The target, an autotransporter sequence from Escherichia coli: MATALYSPIALASTVEYGETVDGVVLEKDIQLVYGTANNTKINPGGEQHIKEFGVSSNTEIKGGYQYIEMNGTAEYSVLNDGYQIVQMGGAANQTTLNNGVLQVYGAANDPTIKGGRLIVEKDGITVLAAIEKGGLLEVKEGD

The starting binder, a nanobody: EVQLVESGGGLVQAGGSLRLSCVASGIIDDNALLAWYRQPPGNERDWVATILDTSTTYADSVKGRFTVSRDNAKNTLYLQMNSLEPEDTATYYCWDPQNEIWGQGTLVTVSS

Co-folded model of the target and the binder:
């Protein structure tokens, strides 16, 4: 086991560089994506971390969360509950936000906000956001 | 270099209350996601609660009894646990996914 003995026990799986996985359901699991993950479903308690150069496509977030790290990319995510967090240098493309919170330190491109909250943090960018009745856009002050 | 230290665990009677604290020893973004997990003895870790900015979410098993909150001035995450049941017995951990840091845990034992 590569993780230290002092970490809480977590079941983590890794999608390696060059590897593609499809249809994984995350319920108490952490998925680390250096390669490609398609059609992942994130339930409450599940986590998907899109690492550098990792890509996820068509992820459904139903109460857990998706972290998009520097140079990581999520495409066509649907956020029905829970959280999508775009870290500095990361990108979320064409996310549909139905409920929950999309938090952006990096870039959110072409999101559709039908409900929930889109939070643009310091230095975060959103481009061509479509905000429908029921969605909330919040822009945080920064330096 | 963020470190998380939980405290406030102990022995409590069923029906009682307890407040756990998780103190961060580095800079945590005031709006960043923080979470509580627990691991019952001999069992897998379970998600308990999440806070991001002012948004809070809870596992069904604790909804209505537990409240997560944060005090950004003290770099502290709290878990208020009310109406405790023996099934809440576990080691409770705080989790900072941005920095990928777990705390060391604090044991809560709920006696009948």
């Amino acid at each position: 086991m590569a993780t230290a003995l002092y970490s809480p026990i977590a079941l983590a799986s890794t999608v390696e560089y060059g590897e593609t996985v499809d249809g994984v359901v995350l319920e108490k699991d952490i998925q680390l994506v250096y390669g490609t993950a398609n059609n992942t479903k994130i339930n409450p308690g599940g986590e998907q971390h899109i690492k550098e150069f990792g890509v996820s496509s068509n992820t459904e977030i139903k109460g857990g969360y998706q972290y998009i790290e520097m140079n990581g990319t999520a495409e066509y995510s649907v956020l029905n509950d829970g959280y999508q967090i775009v870290q500095m240098g990361g990108a979320a493309n064409q996310t549909t936000l139905n409920n929950g919170v999309l938090q952006v330190y990096g870039a959110a491109n072409d999101p559709t906000i039908k409900g929930g909250r889109l939070i643009v943090e310091k230095d975060g960018i959103t481009v061509l956001a479509a905000i429908e009745k029921g969605g909330l856009l919040e822009v945080k002050e920064g330096d | 270099e963020v470190q998380l230290v939980e405290s406030g665990g102990g022995l409590v009677q069923a029906g009682g209350s307890l407040r756990l604290s998780c103190v961060a020893s580095g800079i945590i973004d005031d709006n960043a996601l923080l979470a509580w997990y627990r691991q019952p003895p001999g069992n897998e870790r379970d998600w308990v609660a999440t806070i991001l900015d002012t948004s809070t979410t809870y596992a069904d098993s604790v909804k209505g009894r537990f409240t997560v909150s944060r005090d950004n001035a003290k770099n502290t995450l709290y878990l208020q646990m009310n109406s405790l049941e023996p099934e809440d017995t576990a080691t409770y951990y705080c989790w900072d996914p941005q920095n990928e840091i777990w705390g060391q845990g604090t044991l809560v034992t709920v006696s009948s």

The site is a face of strands bordered by loops. Target Tyr65, Tyr67, Tyr83 and Ile85 form an aromatic and aliphatic patch, with polar Gln103 and charged Arg117, Glu121 and Lys140 nearby. The nanobody engages it through all three CDRs and part of its framework. Numbering runs sequentially along each chain and follows no antibody scheme. All structures and effects described here are computed predictions, plausible but untested by experiment.

Trial 1 is Q98L, in CDR3. Predicted binding by this variant resembles that of the incumbent, the best design so far, and the substitution is not kept. Binder Gln98 only grazes target Tyr67 and Gln87, whereas leucine rests against both, yet the closer contact brings no clear benefit.

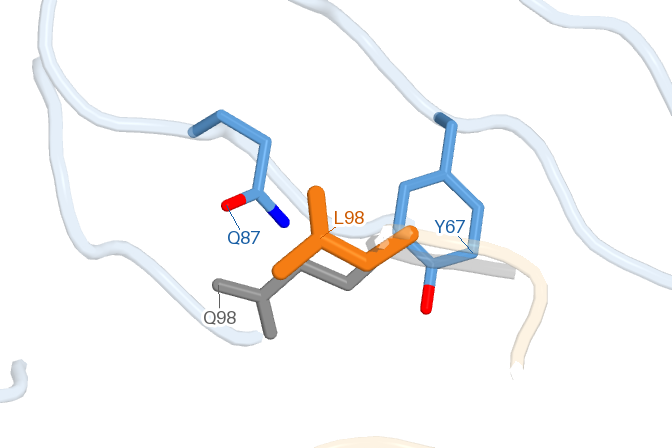
Q98L beside target Tyr67 and Gln87, with the old side chain gray, the new one orange and target residues blue. Each close-up shows one of several predicted models, with close polar atoms joined by dashes; the discussion ignores those that don't recur across predictions.

Trial 2 sets D53G, in CDR2, against the incumbent: the variant is predicted to bind far more weakly. Binder Asp53 forms salt bridges with target Arg117 and Lys140 and touches Ile119, although it lies near the like-charged Glu138. The variant cannot be placed reliably. Glycine removes every side-chain contact and may also loosen the loop.

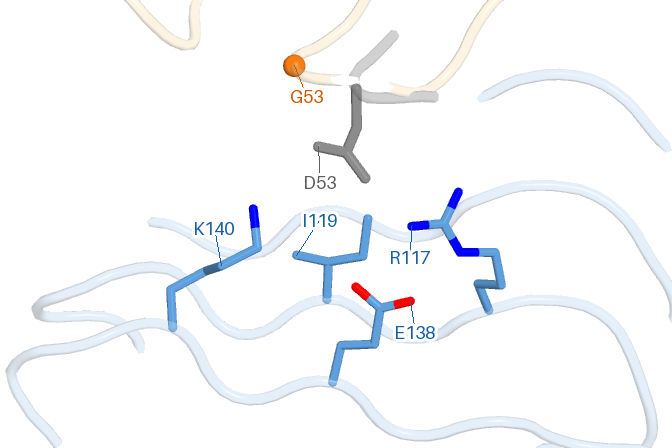
D53G with target Arg117, Ile119, Glu138 and Lys140.

Trial 3 adds L52I to CDR2, which should make binding much weaker, according to the prediction. Binder Leu52 nestles against target Tyr83, Ile85 and Gln103, and with isoleucine no dependable pose emerges. The two side chains are equal in size and both hydrophobic, so branching next to the backbone is the likely problem.

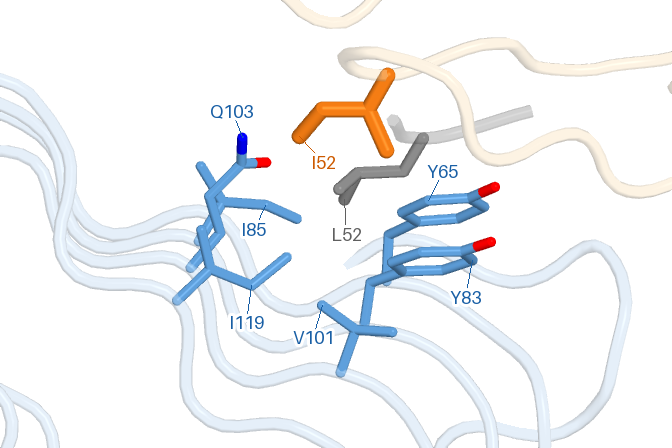
L52I with target Tyr83, Ile85 and Gln103.

In trial 4, the S55R variant is expected to bind the target far more weakly. Binder Ser55, in CDR2, lies against target Tyr83 and hydrogen bonds to it. The variant has no trustworthy pose, perhaps because a long, charged arginine cannot fit where serine does.

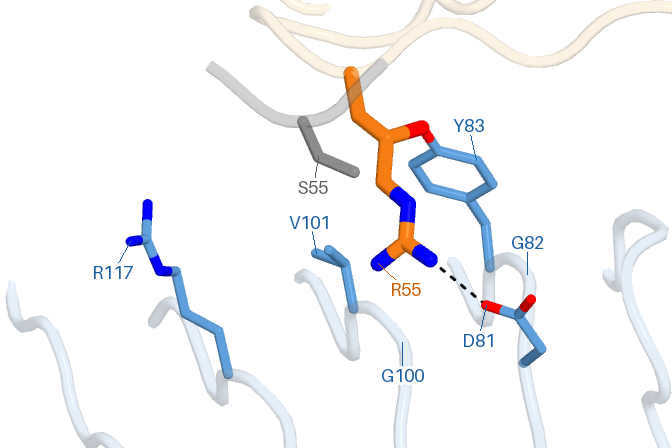
S55R with target Tyr83, Val101 and Arg117.

Trial 5 is T57Q: predicted affinity improves, and this variant becomes the incumbent. Binder Thr57, in CDR2, touches target Tyr83 and hydrogen bonds to it. Glutamine keeps the contact but loses the bond, so these contacts alone do not explain the gain.

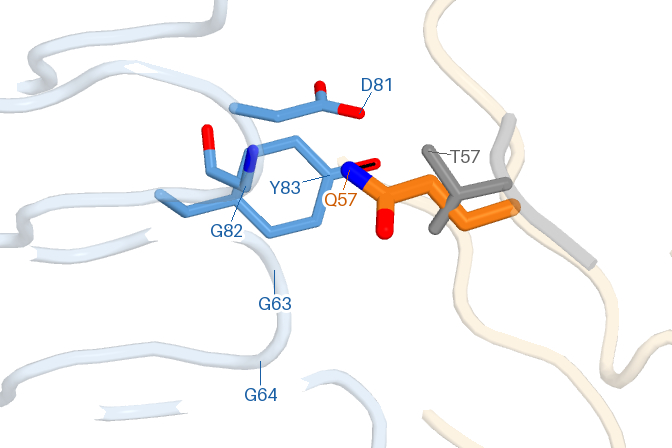
T57Q with target Gly63, Gly64 and Tyr83.

In trial 6, modelled binding by the W95N variant surpasses that of the incumbent, and the substitution joins T57Q. Binder Trp95, in CDR3, hydrogen bonds to target Glu47 and Tyr65. Asparagine merely brushes that tyrosine, and binder Pro97 also loses contact with it. The bulky ring may have hindered seating elsewhere, but the lost contacts offer no explanation themselves.

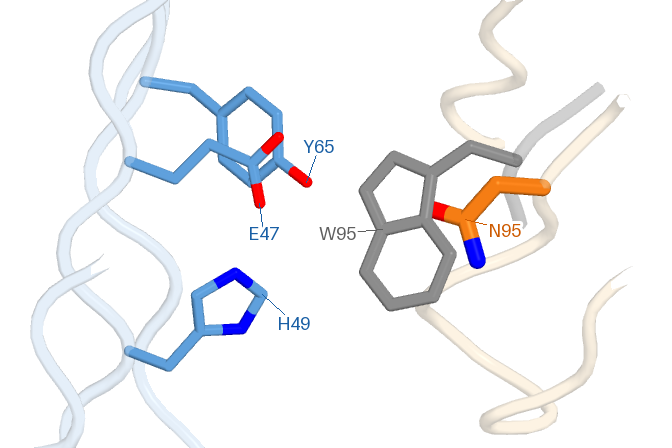
W95N with target Glu47, His49 and Tyr65.

Trial 7 compares N31T/L33Q/L52R/S55K with the incumbent: computed binding is far weaker, with no settled pose. In CDR1, binder Asn31 hydrogen bonds to target Gln103 and Glu121, while binder Leu33 covers target Tyr65 and Tyr83. Making both leucines polar and adding two positive charges near the aromatic patch is probably costly, though no single substitution can be blamed.

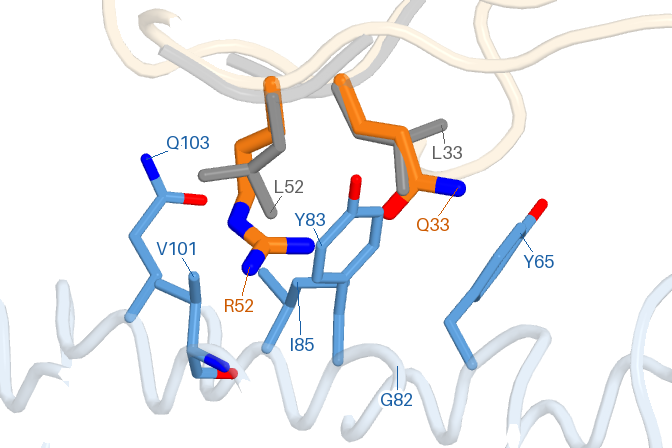
L52R and L33Q laid onto the earlier design's pose, with target Tyr65, Tyr83 and Ile85.

Trial 8 introduces N31Y/D53L/S55K/Q98M, which is expected to weaken binding greatly. The variant's placement is uncertain. It gives up the salt bridges of binder Asp53 and the side chains through which binder Asn31 and Ser55 bond to target Glu121 and Tyr83. Binder Gln98 now bonds to target Tyr67 through its backbone, which methionine could in principle preserve. The four effects cannot be separated.

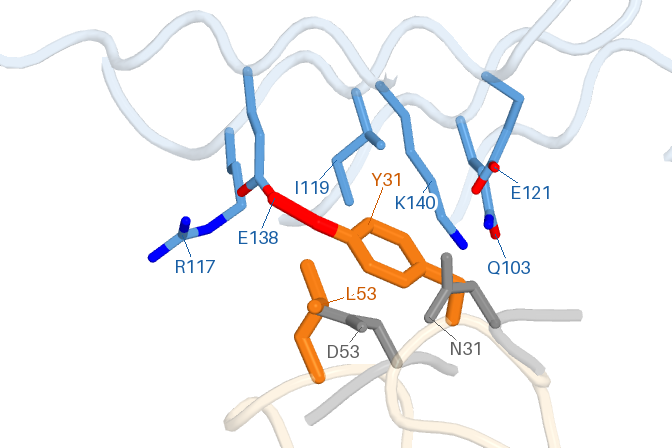
N31Y and D53L with target Gln103, Arg117, Glu121 and Lys140.

In trial 9, the N31S/D53Y/N95L/E100G variant is predicted to bind much more weakly and finds no convincing pose. Binder Asn95 has little contact to lose, but the other changes remove the Asn31 side chain from target Glu121, the salt bridges of binder Asp53, and another between binder Glu100 and target Lys51. These polar losses may add up.

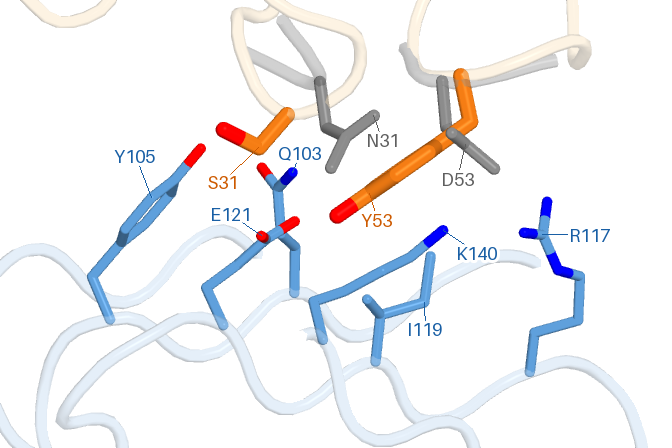
D53Y and N31S laid onto the earlier design's pose, with target Arg117, Ile119, Glu121 and Lys140.

Trial 10 is L52Y: computed affinity falls far below the incumbent's. Tyrosine keeps the leucine's partners, reaches target Tyr65, and hydrogen bonds to target Gln103 and Tyr105. However, the binder shifts, gaining some contacts elsewhere while its Asp29 loses hold of target Tyr105. The larger ring seems to force a poorer overall fit that the new bonds cannot repay.

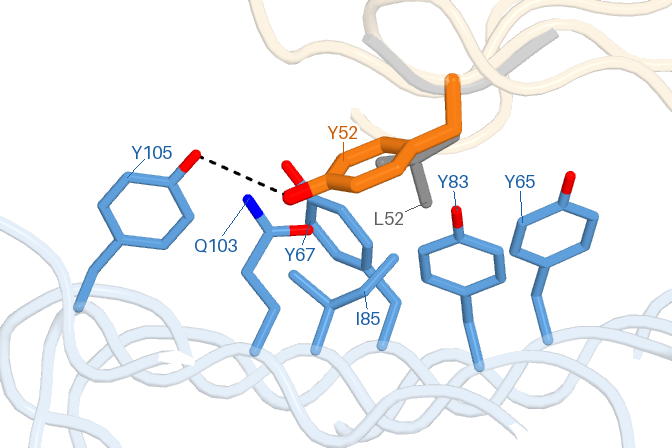
L52Y, with the old binder laid onto the new pose, beside target Tyr65, Tyr83, Gln103 and Tyr105.

In trial 11, predicted binding by L33V/T54Q/Q57S/A59N trails far behind that of the incumbent, and no reliable pose results. In the incumbent, binder Gln57 reaches the backbone of target Gly64, binder Thr54 hydrogen bonds to target Arg117, and binder Ala59 makes no steady contact. Shortening binder residues 33 and 57 plausibly weakens the grip around target Tyr83, but neither change is isolated.

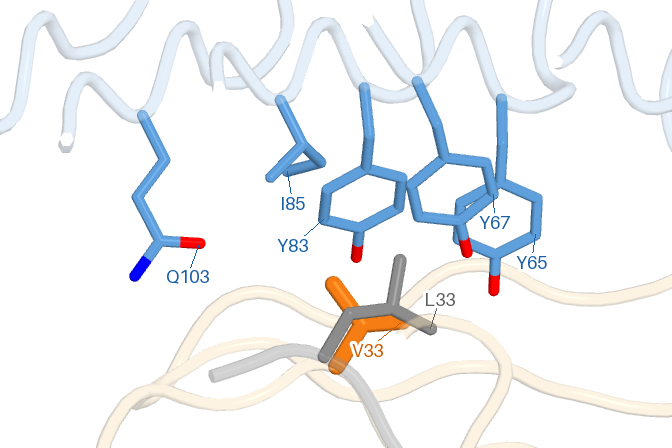
L33V with target Tyr65, Tyr67 and Tyr83.

Trial 12 sets N31K against the incumbent: the variant is modelled as the weaker binder. Its backbone hydrogen bond to target Gln103 survives, but the bond to target Glu121 disappears. The new lysine instead lies against target Lys140, where like charges probably repel.

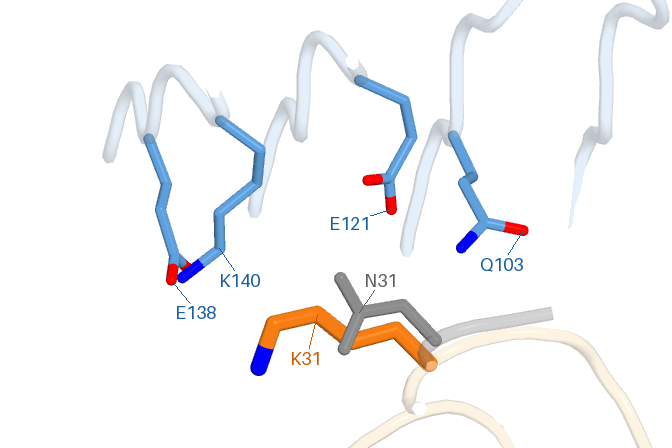
N31K with target Gln103, Glu121 and Lys140.

Trial 13 adds N31K/D53Y/T54D/Q98I, which is predicted to tighten binding, and all four substitutions enter the incumbent. Binder Tyr53 gives up the salt bridges, lies against target Ile119 and Lys140, and hydrogen bonds to target Glu121. Binder Lys31 now contacts that glutamate instead of target Lys140. Binder Ile98 trades a backbone bond for packing against target Tyr67, while binder Asp54 scarcely reaches target Arg117.

The pose shifts too, bringing binder Leu52 onto target Val101 and binder Gln57 onto target Gly63, and drawing binder Asp29 away from target Tyr105 and the like-charged Glu121. N31K loses alone and D53Y belongs to an earlier losing set, so the benefit appears to depend on the combination.

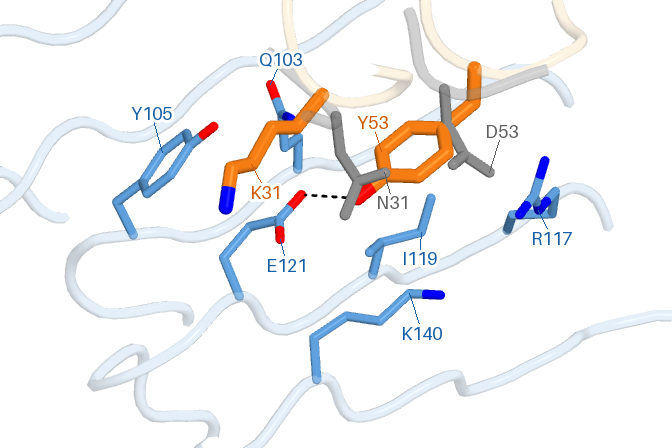
D53Y and N31K with target Gln103, Ile119, Glu121 and Lys140.

Trial 14 repeats L52I on the new incumbent, and the variant is expected to bind far more weakly. Isoleucine retains target Tyr83, Val101 and Gln103 but misses Ile85. The binder moves and, despite gains elsewhere, its Ser55 no longer rests on target Tyr83 and its Gln57 leaves target Gly63 and Gly64. A small change in shape apparently unsettles much of CDR2.

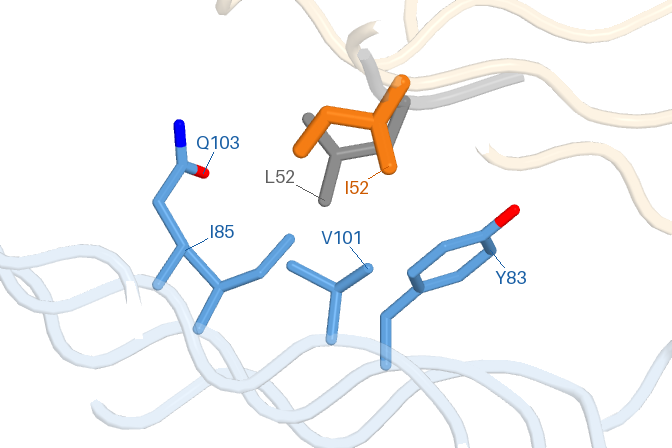
L52I with target Tyr83, Ile85, Val101 and Gln103.

Trial 15 is Q57H: predicted affinity drops sharply relative to the incumbent. Histidine hydrogen bonds to target Asp81 and Tyr83 and touches Gly82, but abandons Gly63 and the Gly64 backbone. In the shifted pose, binder Leu33 loses target Tyr65 and binder Leu52 loses target Ile85. The new bonds seem to come at the expense of central packing.

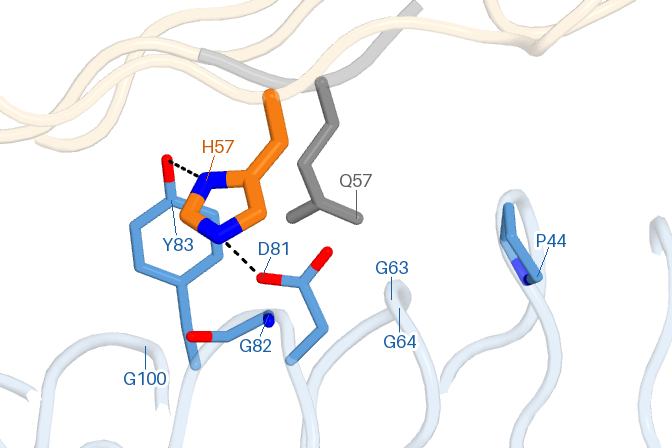
Q57H with target Gly63, Gly64, Asp81 and Tyr83.

The best design overall is that of trial 13, carrying N31K/D53Y/T54D/T57Q/W95N/Q98I. It is predicted to bind far better than the start, with a confidently modelled interface.

Its sequence: EVQLVESGGGLVQAGGSLRLSCVASGIIDDKALLAWYRQPPGNERDWVATILYDSTQYADSVKGRFTVSRDNAKNTLYLQMNSLEPEDTATYYCNDPINEIWGQGTLVTVSS

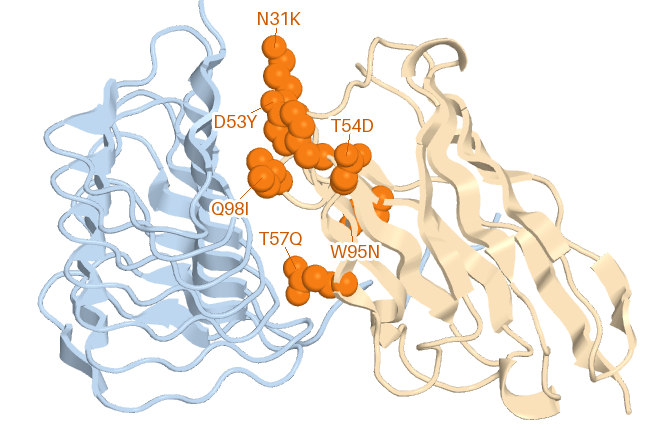
The whole final complex, with the target pale blue, the binder pale orange and side chains that differ from the start as orange spheres.

The predictions favor a binder that covers target Tyr83 with Leu33, Leu52, Ser55 and Gln57. Position 52 prefers leucine, which also reaches target Ile85, over isoleucine or tyrosine. Position 55 appears to suit a small polar side chain, and position 57 a glutamine that can reach the target backbone at Gly64. In the framework, binder Asp46 pairs with target Lys28, and binder Trp47 rests on target Pro44 and Gly45.

Around this core, the predictions favor asparagine over tryptophan at binder position 95, and Lys31, Tyr53, Asp54 and Ile98 as a set, with the tyrosine bonding to target Glu121. They argue against glycine at 53, long positive side chains at 55, lysine at 31 on its own, and extra hydrogen bonds that pull the leucines off the target's aromatic patch.